Mutating a minibinder against a DUF3575 domain-containing protein

The target is a DUF3575 domain-containing protein from the Terrabacteria group, and the sequence used may be a single domain of it. Its binding site spans strands and loops, mixing aliphatic and tryptophan side chains with serines, aspartates and arginines.

Target sequence: MRRWFALLFLLAAAQAQTHVFHTPLPMDRVQGVFAMQGAGTVDFGLDPAARAGGFLDLWTYRGRFAMSAVSLSSPVPAAGLCYTAALDYLGWALVRETTFRIRYGAGGGAQLCRLRDVHGAELRRLWPLVEGVASLQYRIFPNVVGDVSLSAGWPEGLGAAVAFGFAF

The starting binder has 81 residues: SASIRFDPDNGVEYVRVGDLTVSLESRRSRLTPREAEILRRGPENNLLKLEDGDGNVSYIPLNRRIARLVLRSYEFDAALQ

All structures and binding outcomes here are computed, and none is measured. The binder initially meets the target through its fifth strand, its second helix and a few nearby residues. Each candidate is made from the template, the best design so far, and compared with it. Mutations are always in the binder.

Candidate 1 combines Ile38→Val, Pro43→Arg and Tyr74→His. In the template, Ile38 grazes target Val118, loop residue Pro43 rests on target Ser74 and Pro75, and helical Tyr74 lies against target Arg125. The predicted effect is strongly negative. No reliable bound arrangement emerges, and the damage cannot be assigned to one mutation.

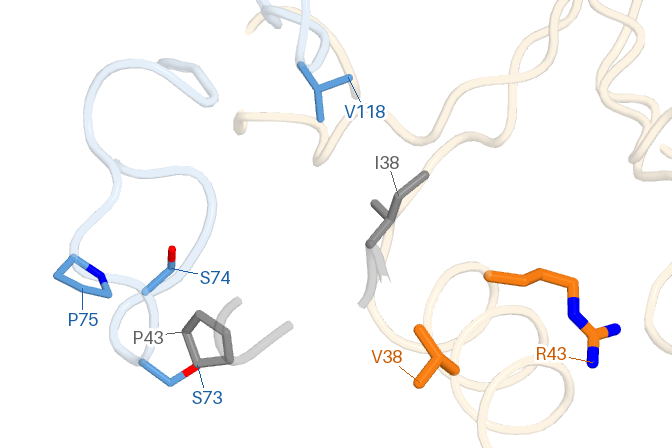
Pro43→Arg and Ile38→Val near target Ser74, Pro75 and Val118, with old side chains gray, new ones orange and target residues blue. In every panel, a dashed line is a polar contact in that particular model; the discussion ignores those that don't recur across predictions.

Candidate 2 carries Leu62→Ile, Arg65→Lys and Ser73→Tyr. Leu62, in the fifth strand, touches target Leu115. In the second helix, Arg65 forms a salt bridge with target Asp43, and binder Ser73 hydrogen-bonds to target Arg125. Together the mutations are predicted to destabilize the complex greatly, leaving the binder's placement uncertain. Tyrosine may be too bulky for the serine's space, though it is not tested separately.

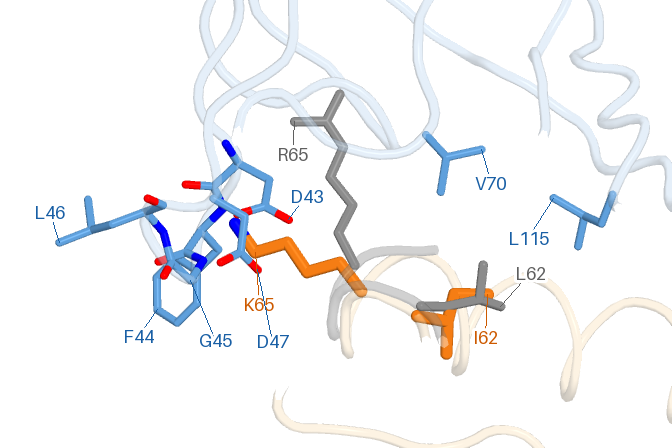
Arg65→Lys and Leu62→Ile with target Asp43, Asp47, Val70 and Leu115.

Candidate 3 makes only Arg65→Ser, replacing the side chain that lies against target Asp43 and Asp47. The predicted effect is large and negative, with no dependable pose. This template seems to rely on arginine's charge or reach at the acidic patch.

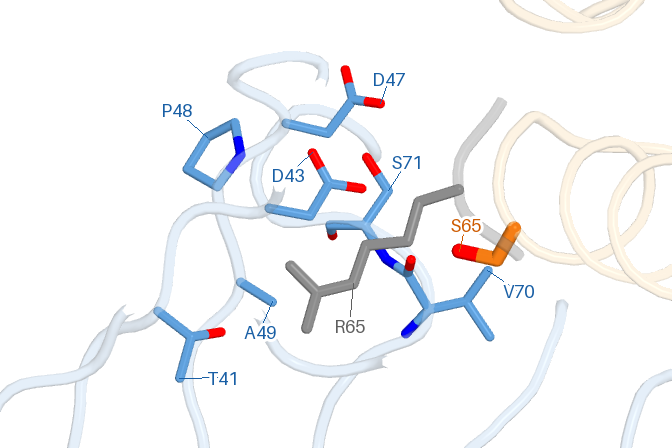
Arg65→Ser beside target Thr41, Asp43 and Asp47.

Candidate 4 joins Arg65→Ser to the loop mutations Gly42→Tyr and Pro43→Ala. Gly42 has no lasting target contact, while Pro43 meets target Ser74 and Pro75. Severe destabilization is predicted. The binder finds no clear position, so these loop changes apparently cannot make up for the arginine.

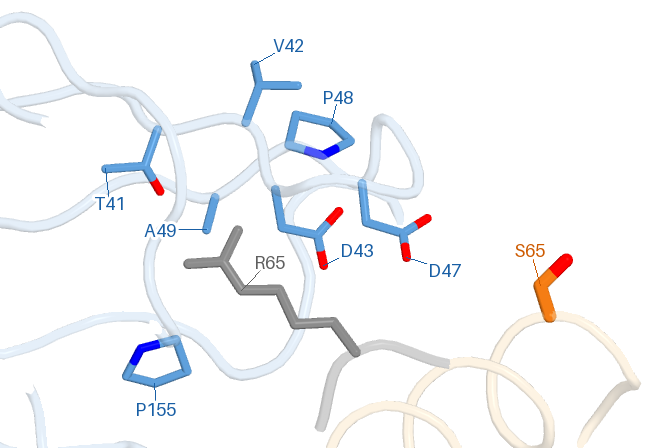
Arg65→Ser with target Asp43, Asp47 and Pro155.

Candidate 5 introduces Pro43→Leu, Leu69→Phe and Val70→Tyr. Besides the loop proline, this alters two helix residues: Leu69 sits against target Trp127, Trp154 and Pro155, and binder Val70 against target Arg125 and Trp127. The predicted effect is sharply negative, and the docking is unresolved. Two aromatic rings may overfill a surface that suits smaller aliphatic groups.

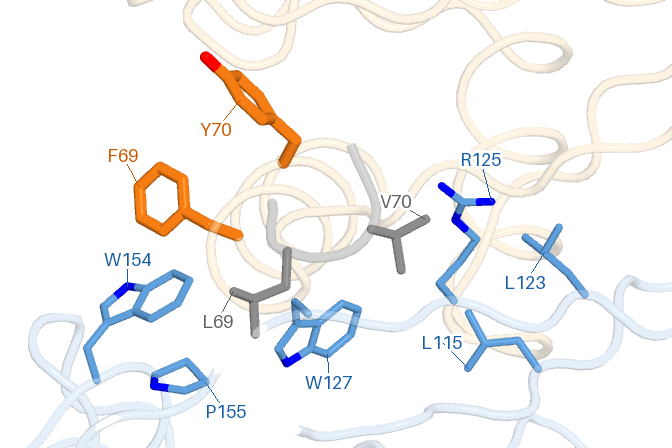
Leu69→Phe and Val70→Tyr near target Arg125, Trp127, Trp154 and Pro155.

Candidate 6 has Glu44→Val, Pro61→Leu and Val70→Leu. Loop residue Glu44 hydrogen-bonds to target Ser74, strand residue Pro61 touches target Val118, and binder Val70 meets target Arg125 and Trp127. The set is predicted to destabilize the complex heavily. Without a trustworthy pose, a lost hydrogen bond and disturbed packing are both plausible causes.

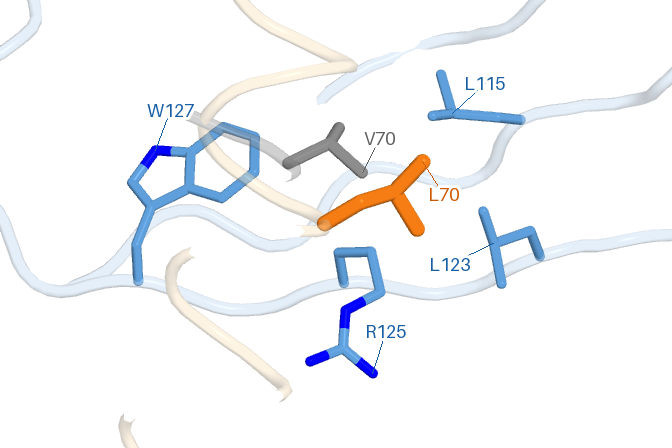
Val70→Leu among target Leu115, Leu123, Arg125 and Trp127.

Candidate 7 tests Glu44→Gln alone, at the hydrogen bond to target Ser74. The predicted effect is strongly negative, and no convincing interface forms. Glutamine keeps roughly the same shape and can still hydrogen-bond, which suggests that the negative charge matters.

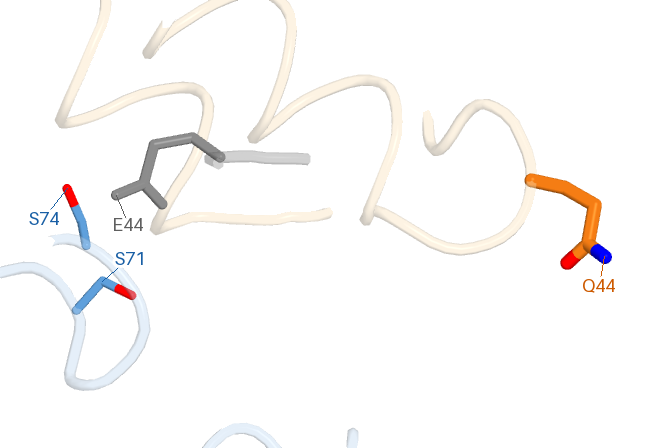
Glu44→Gln beside target Ser71 and Ser74.

Candidate 8 makes Glu35→Gln, at a first-helix position with no persistent target contact. The predicted effect is essentially neutral, and the mutation is not kept. Gln35 also stays off the interface, probably explaining the tolerance. Binder Ile60 and Pro61 pick up contacts with target Arg116 and Val76, respectively, without evident benefit.

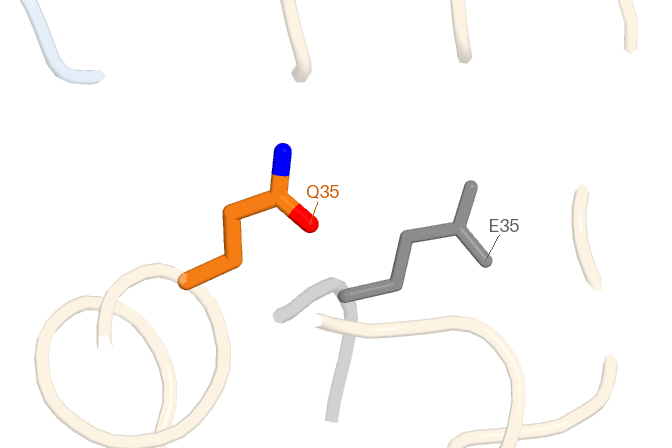
Glu35→Gln, with no target residue near enough to draw.

Candidate 9 brings together Val57→Ile, Asn63→Thr and Arg65→Ser. Strand residue Val57 has no regular target partner, loop residue Asn63 hydrogen-bonds to the backbone of target Val70, and Arg65 pairs with target Asp43. The complex is predicted to be greatly destabilized, with no settled geometry. Arg65→Ser could account for this by itself, given candidate 3.

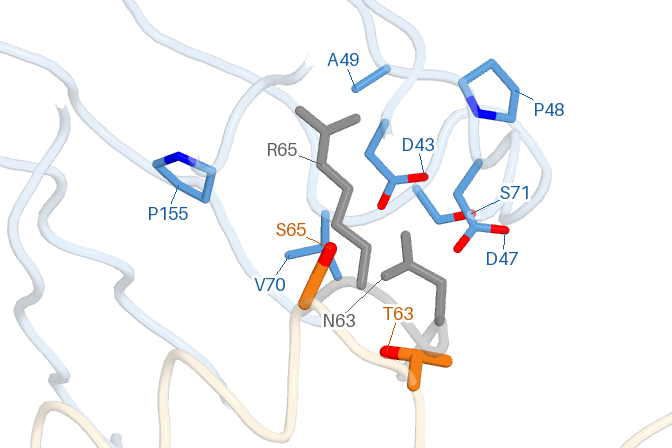
Arg65→Ser and Asn63→Thr near target Asp43, Asp47, Val70 and Ser71.

Candidate 10 changes the same salt-bridging residue through Arg65→Phe. A large negative effect is predicted, and the binder cannot be placed reliably. Bulk alone seems no substitute for arginine, as a phenyl ring offers the aspartates neither charge nor ordinary hydrogen bonds.

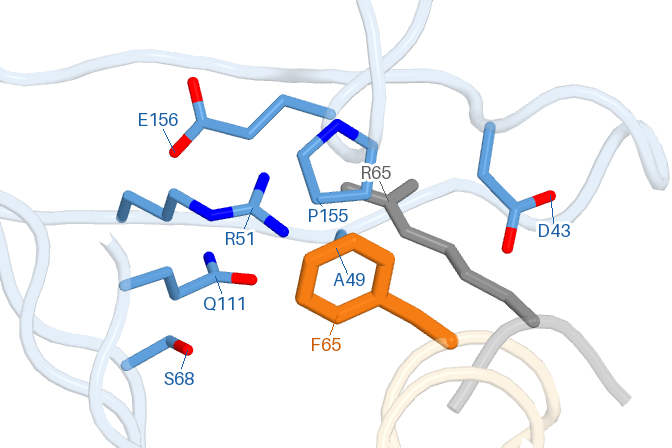
Arg65→Phe with target Asp43, Ala49, Pro155 and Glu156.

Candidate 11 makes Ser73→Asp, where the binder's serine hydrogen-bonds to target Arg125 through both backbone and side chain. This is predicted to destabilize the complex severely, although aspartate could in principle pair with arginine. No firm pose shows why; the position may need a small neutral hydroxyl.

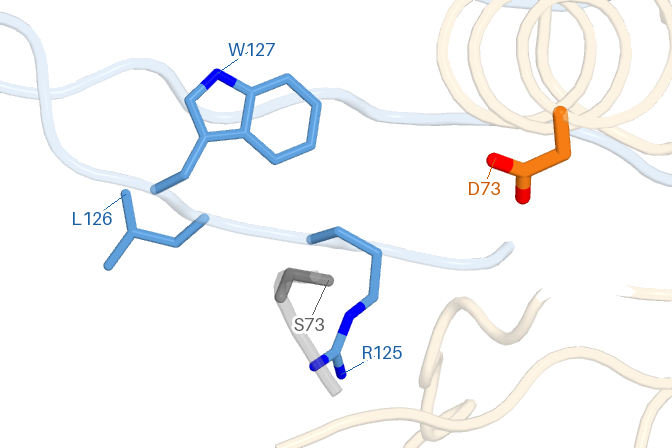
Ser73→Asp beside target Arg125, Leu126 and Trp127.

Candidate 12 combines Leu50→Gly, Arg65→Lys and Ser73→Ala. Leu50, in the fourth strand, touches target Leu123, while the other two engage target Asp43 and Arg125. The predicted effect is very negative and the interface ill defined. Glycine removes packing and may loosen the strand, and alanine lacks the hydroxyl, but neither can be separated from the lysine's effect.

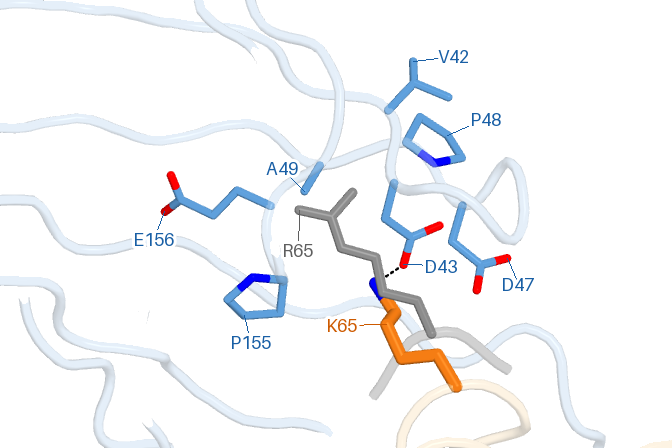
Arg65→Lys near target Asp43, Asp47 and Glu156.

Candidate 13 carries Arg41→Lys, Gly42→Tyr and Asn63→Thr. Arg41, ending the first helix, and Gly42 make no sustained target contact, while Asn63 bonds to the backbone of target Val70. The combination is predicted to stabilize the complex and becomes the template. Tyr42 now rests on target Ser73, which Lys41 just brushes. Thr63 makes a backbone-to-backbone hydrogen bond with target Val70 and touches target Ser71 and Leu72. Binder Pro43 leaves target Ser74 and Pro75. The new loop contacts probably outweigh that loss, but no single mutation can take the credit.

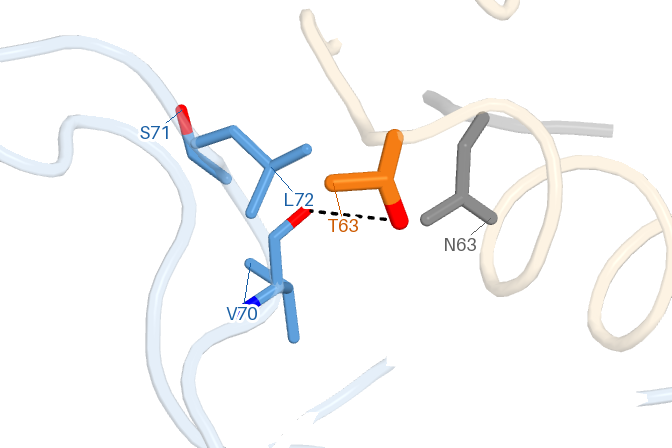
Asn63→Thr with target Val70, Ser71 and Leu72.

Candidate 14 applies Arg65→Ser to this template. Here Arg65 lies against target Asp43 without the salt bridge, and hydrogen-bonds to target Thr41 and the backbones of target Asp47 and Glu156. The predicted effect is positive, and the mutation is carried forward. Ser65 hydrogen-bonds to both target Asp43 and Asp47, while binder Thr63 gives up its backbone bond and its contact with target Leu72. The contrast with candidate 3 points to context: the preceding mutations may have shifted the binder so that arginine is dispensable and a short hydroxyl reaches both aspartates.

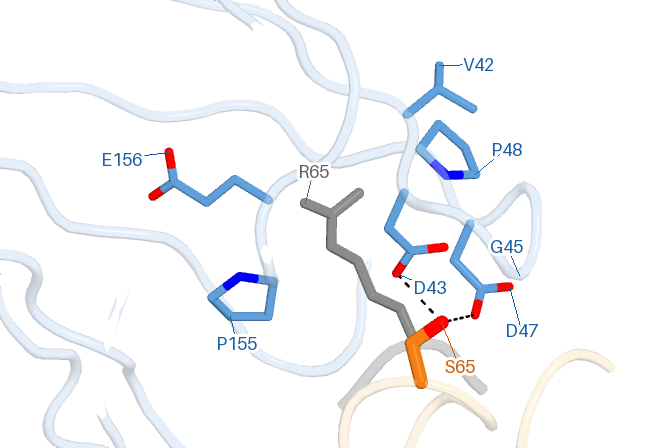
Arg65→Ser among target Asp43, Gly45, Asp47 and Glu156.

Candidate 15 introduces Glu44→Tyr, Ser65→Thr and Tyr74→Phe. Glu44 now touches target Ser73, Ser65 holds the two aspartates, and Tyr74 lies on target Arg125. Strong destabilization is predicted, with no credible pose. Losing the charge of Glu44 would echo candidate 7, though threonine's added methyl or tyrosine's lost hydroxyl may also contribute.

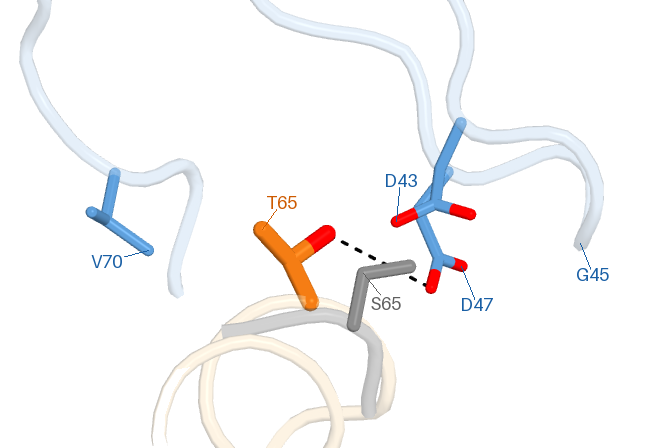
Ser65→Thr near target Asp43, Gly45, Asp47 and Val70.

Candidate 16 has Arg28→Asp, Leu62→Thr and Phe76→Trp. Loop residue Arg28 has no stable target contact, Leu62 touches target Val70 and Leu115, and second-helix Phe76 sits against target Trp127, Pro128 and Trp154. The predicted effect is strongly positive, and all three enter the template. Trp76 keeps the same partners, Thr62 only skims those of leucine, and Asp28 stays off the interface. Binder Ile66 gains target Leu115 and Trp127, and binder Pro61 meets target Val118. The larger indole may cover the aromatic patch better while the smaller threonine lets Ile66 settle in, but the contributions are not isolated.

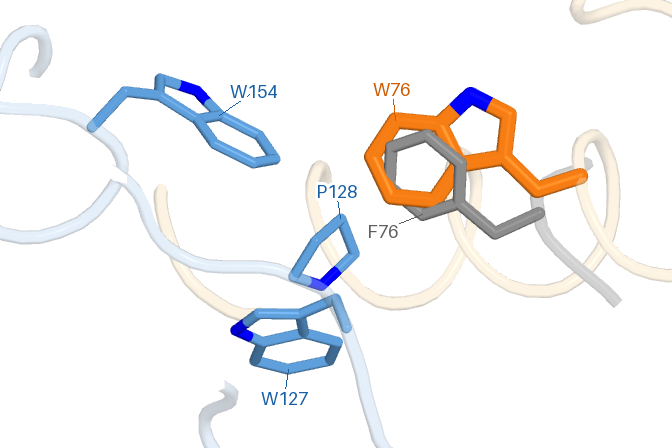
Phe76→Trp with target Trp127, Pro128 and Trp154.

Candidate 17 combines Ile60→Gln, Val70→Ala and Asp77→Glu. Strand residue Ile60 nestles among target Leu115, Arg116, Asp117 and Leu123. In the helix, binder Val70 touches target Arg125 and Trp127, and Asp77 forms a salt bridge with that arginine. The mutations are predicted to destabilize the complex greatly and are dropped. The pose is uncertain, but thinner hydrophobic packing and a lengthened salt-bridge partner are possible causes.

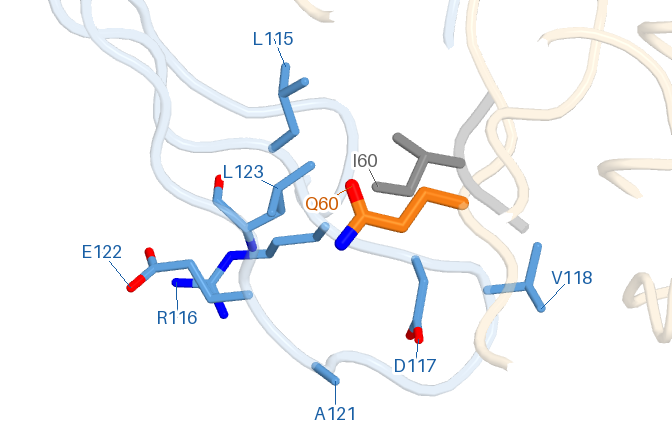
Ile60→Gln among target Leu115, Arg116, Asp117 and Leu123.

The best design overall is candidate 16, predicted to form a far more stable complex than the starting binder. It carries Arg28→Asp, Arg41→Lys, Gly42→Tyr, Leu62→Thr, Asn63→Thr, Arg65→Ser and Phe76→Trp.

Final sequence: SASIRFDPDNGVEYVRVGDLTVSLESRDSRLTPREAEILRKYPENNLLKLEDGDGNVSYIPTTRSIARLVLRSYEWDAALQ

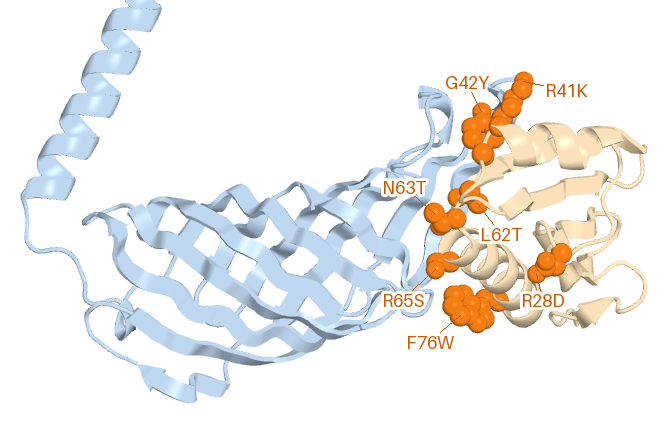
The whole final complex, with the target pale blue, the binder pale orange and side chains that differ from the start as orange spheres.

The predictions favor a binder helix with a hydrophobic face over target Trp127 and Trp154: aliphatic Ile66, Leu69 and Val70, with a large aromatic at position 76. Alongside them, binder Ser73, Tyr74 and Asp77 offer target Arg125 a small hydroxyl, a ring and a carboxylate. On the strands, binder Tyr59 pairs its backbone with target Val118, binder Ser58 hydrogen-bonds to target Asp117, and the binder's nonpolar Leu50 and Ile60 cover target Leu123.

In the loops, the favored design sets Tyr42 against target Ser74, Pro75 and Val76, keeps an acidic Glu44, and places Thr63 by target Asp47. Serine at binder position 65 suits target Asp43 and Asp47, but is favored only once Lys41, Tyr42 and Thr63 are present; the starting binder does better with arginine.

Single mutations of the starting binder argue against glutamine at 44, phenylalanine at 65 and aspartate at 73. Less certainly, because the mutations come in groups, the predictions also discourage enlarging binder Leu69, resizing binder Val70, or stripping hydrophobic bulk from binder Leu50 and Ile60.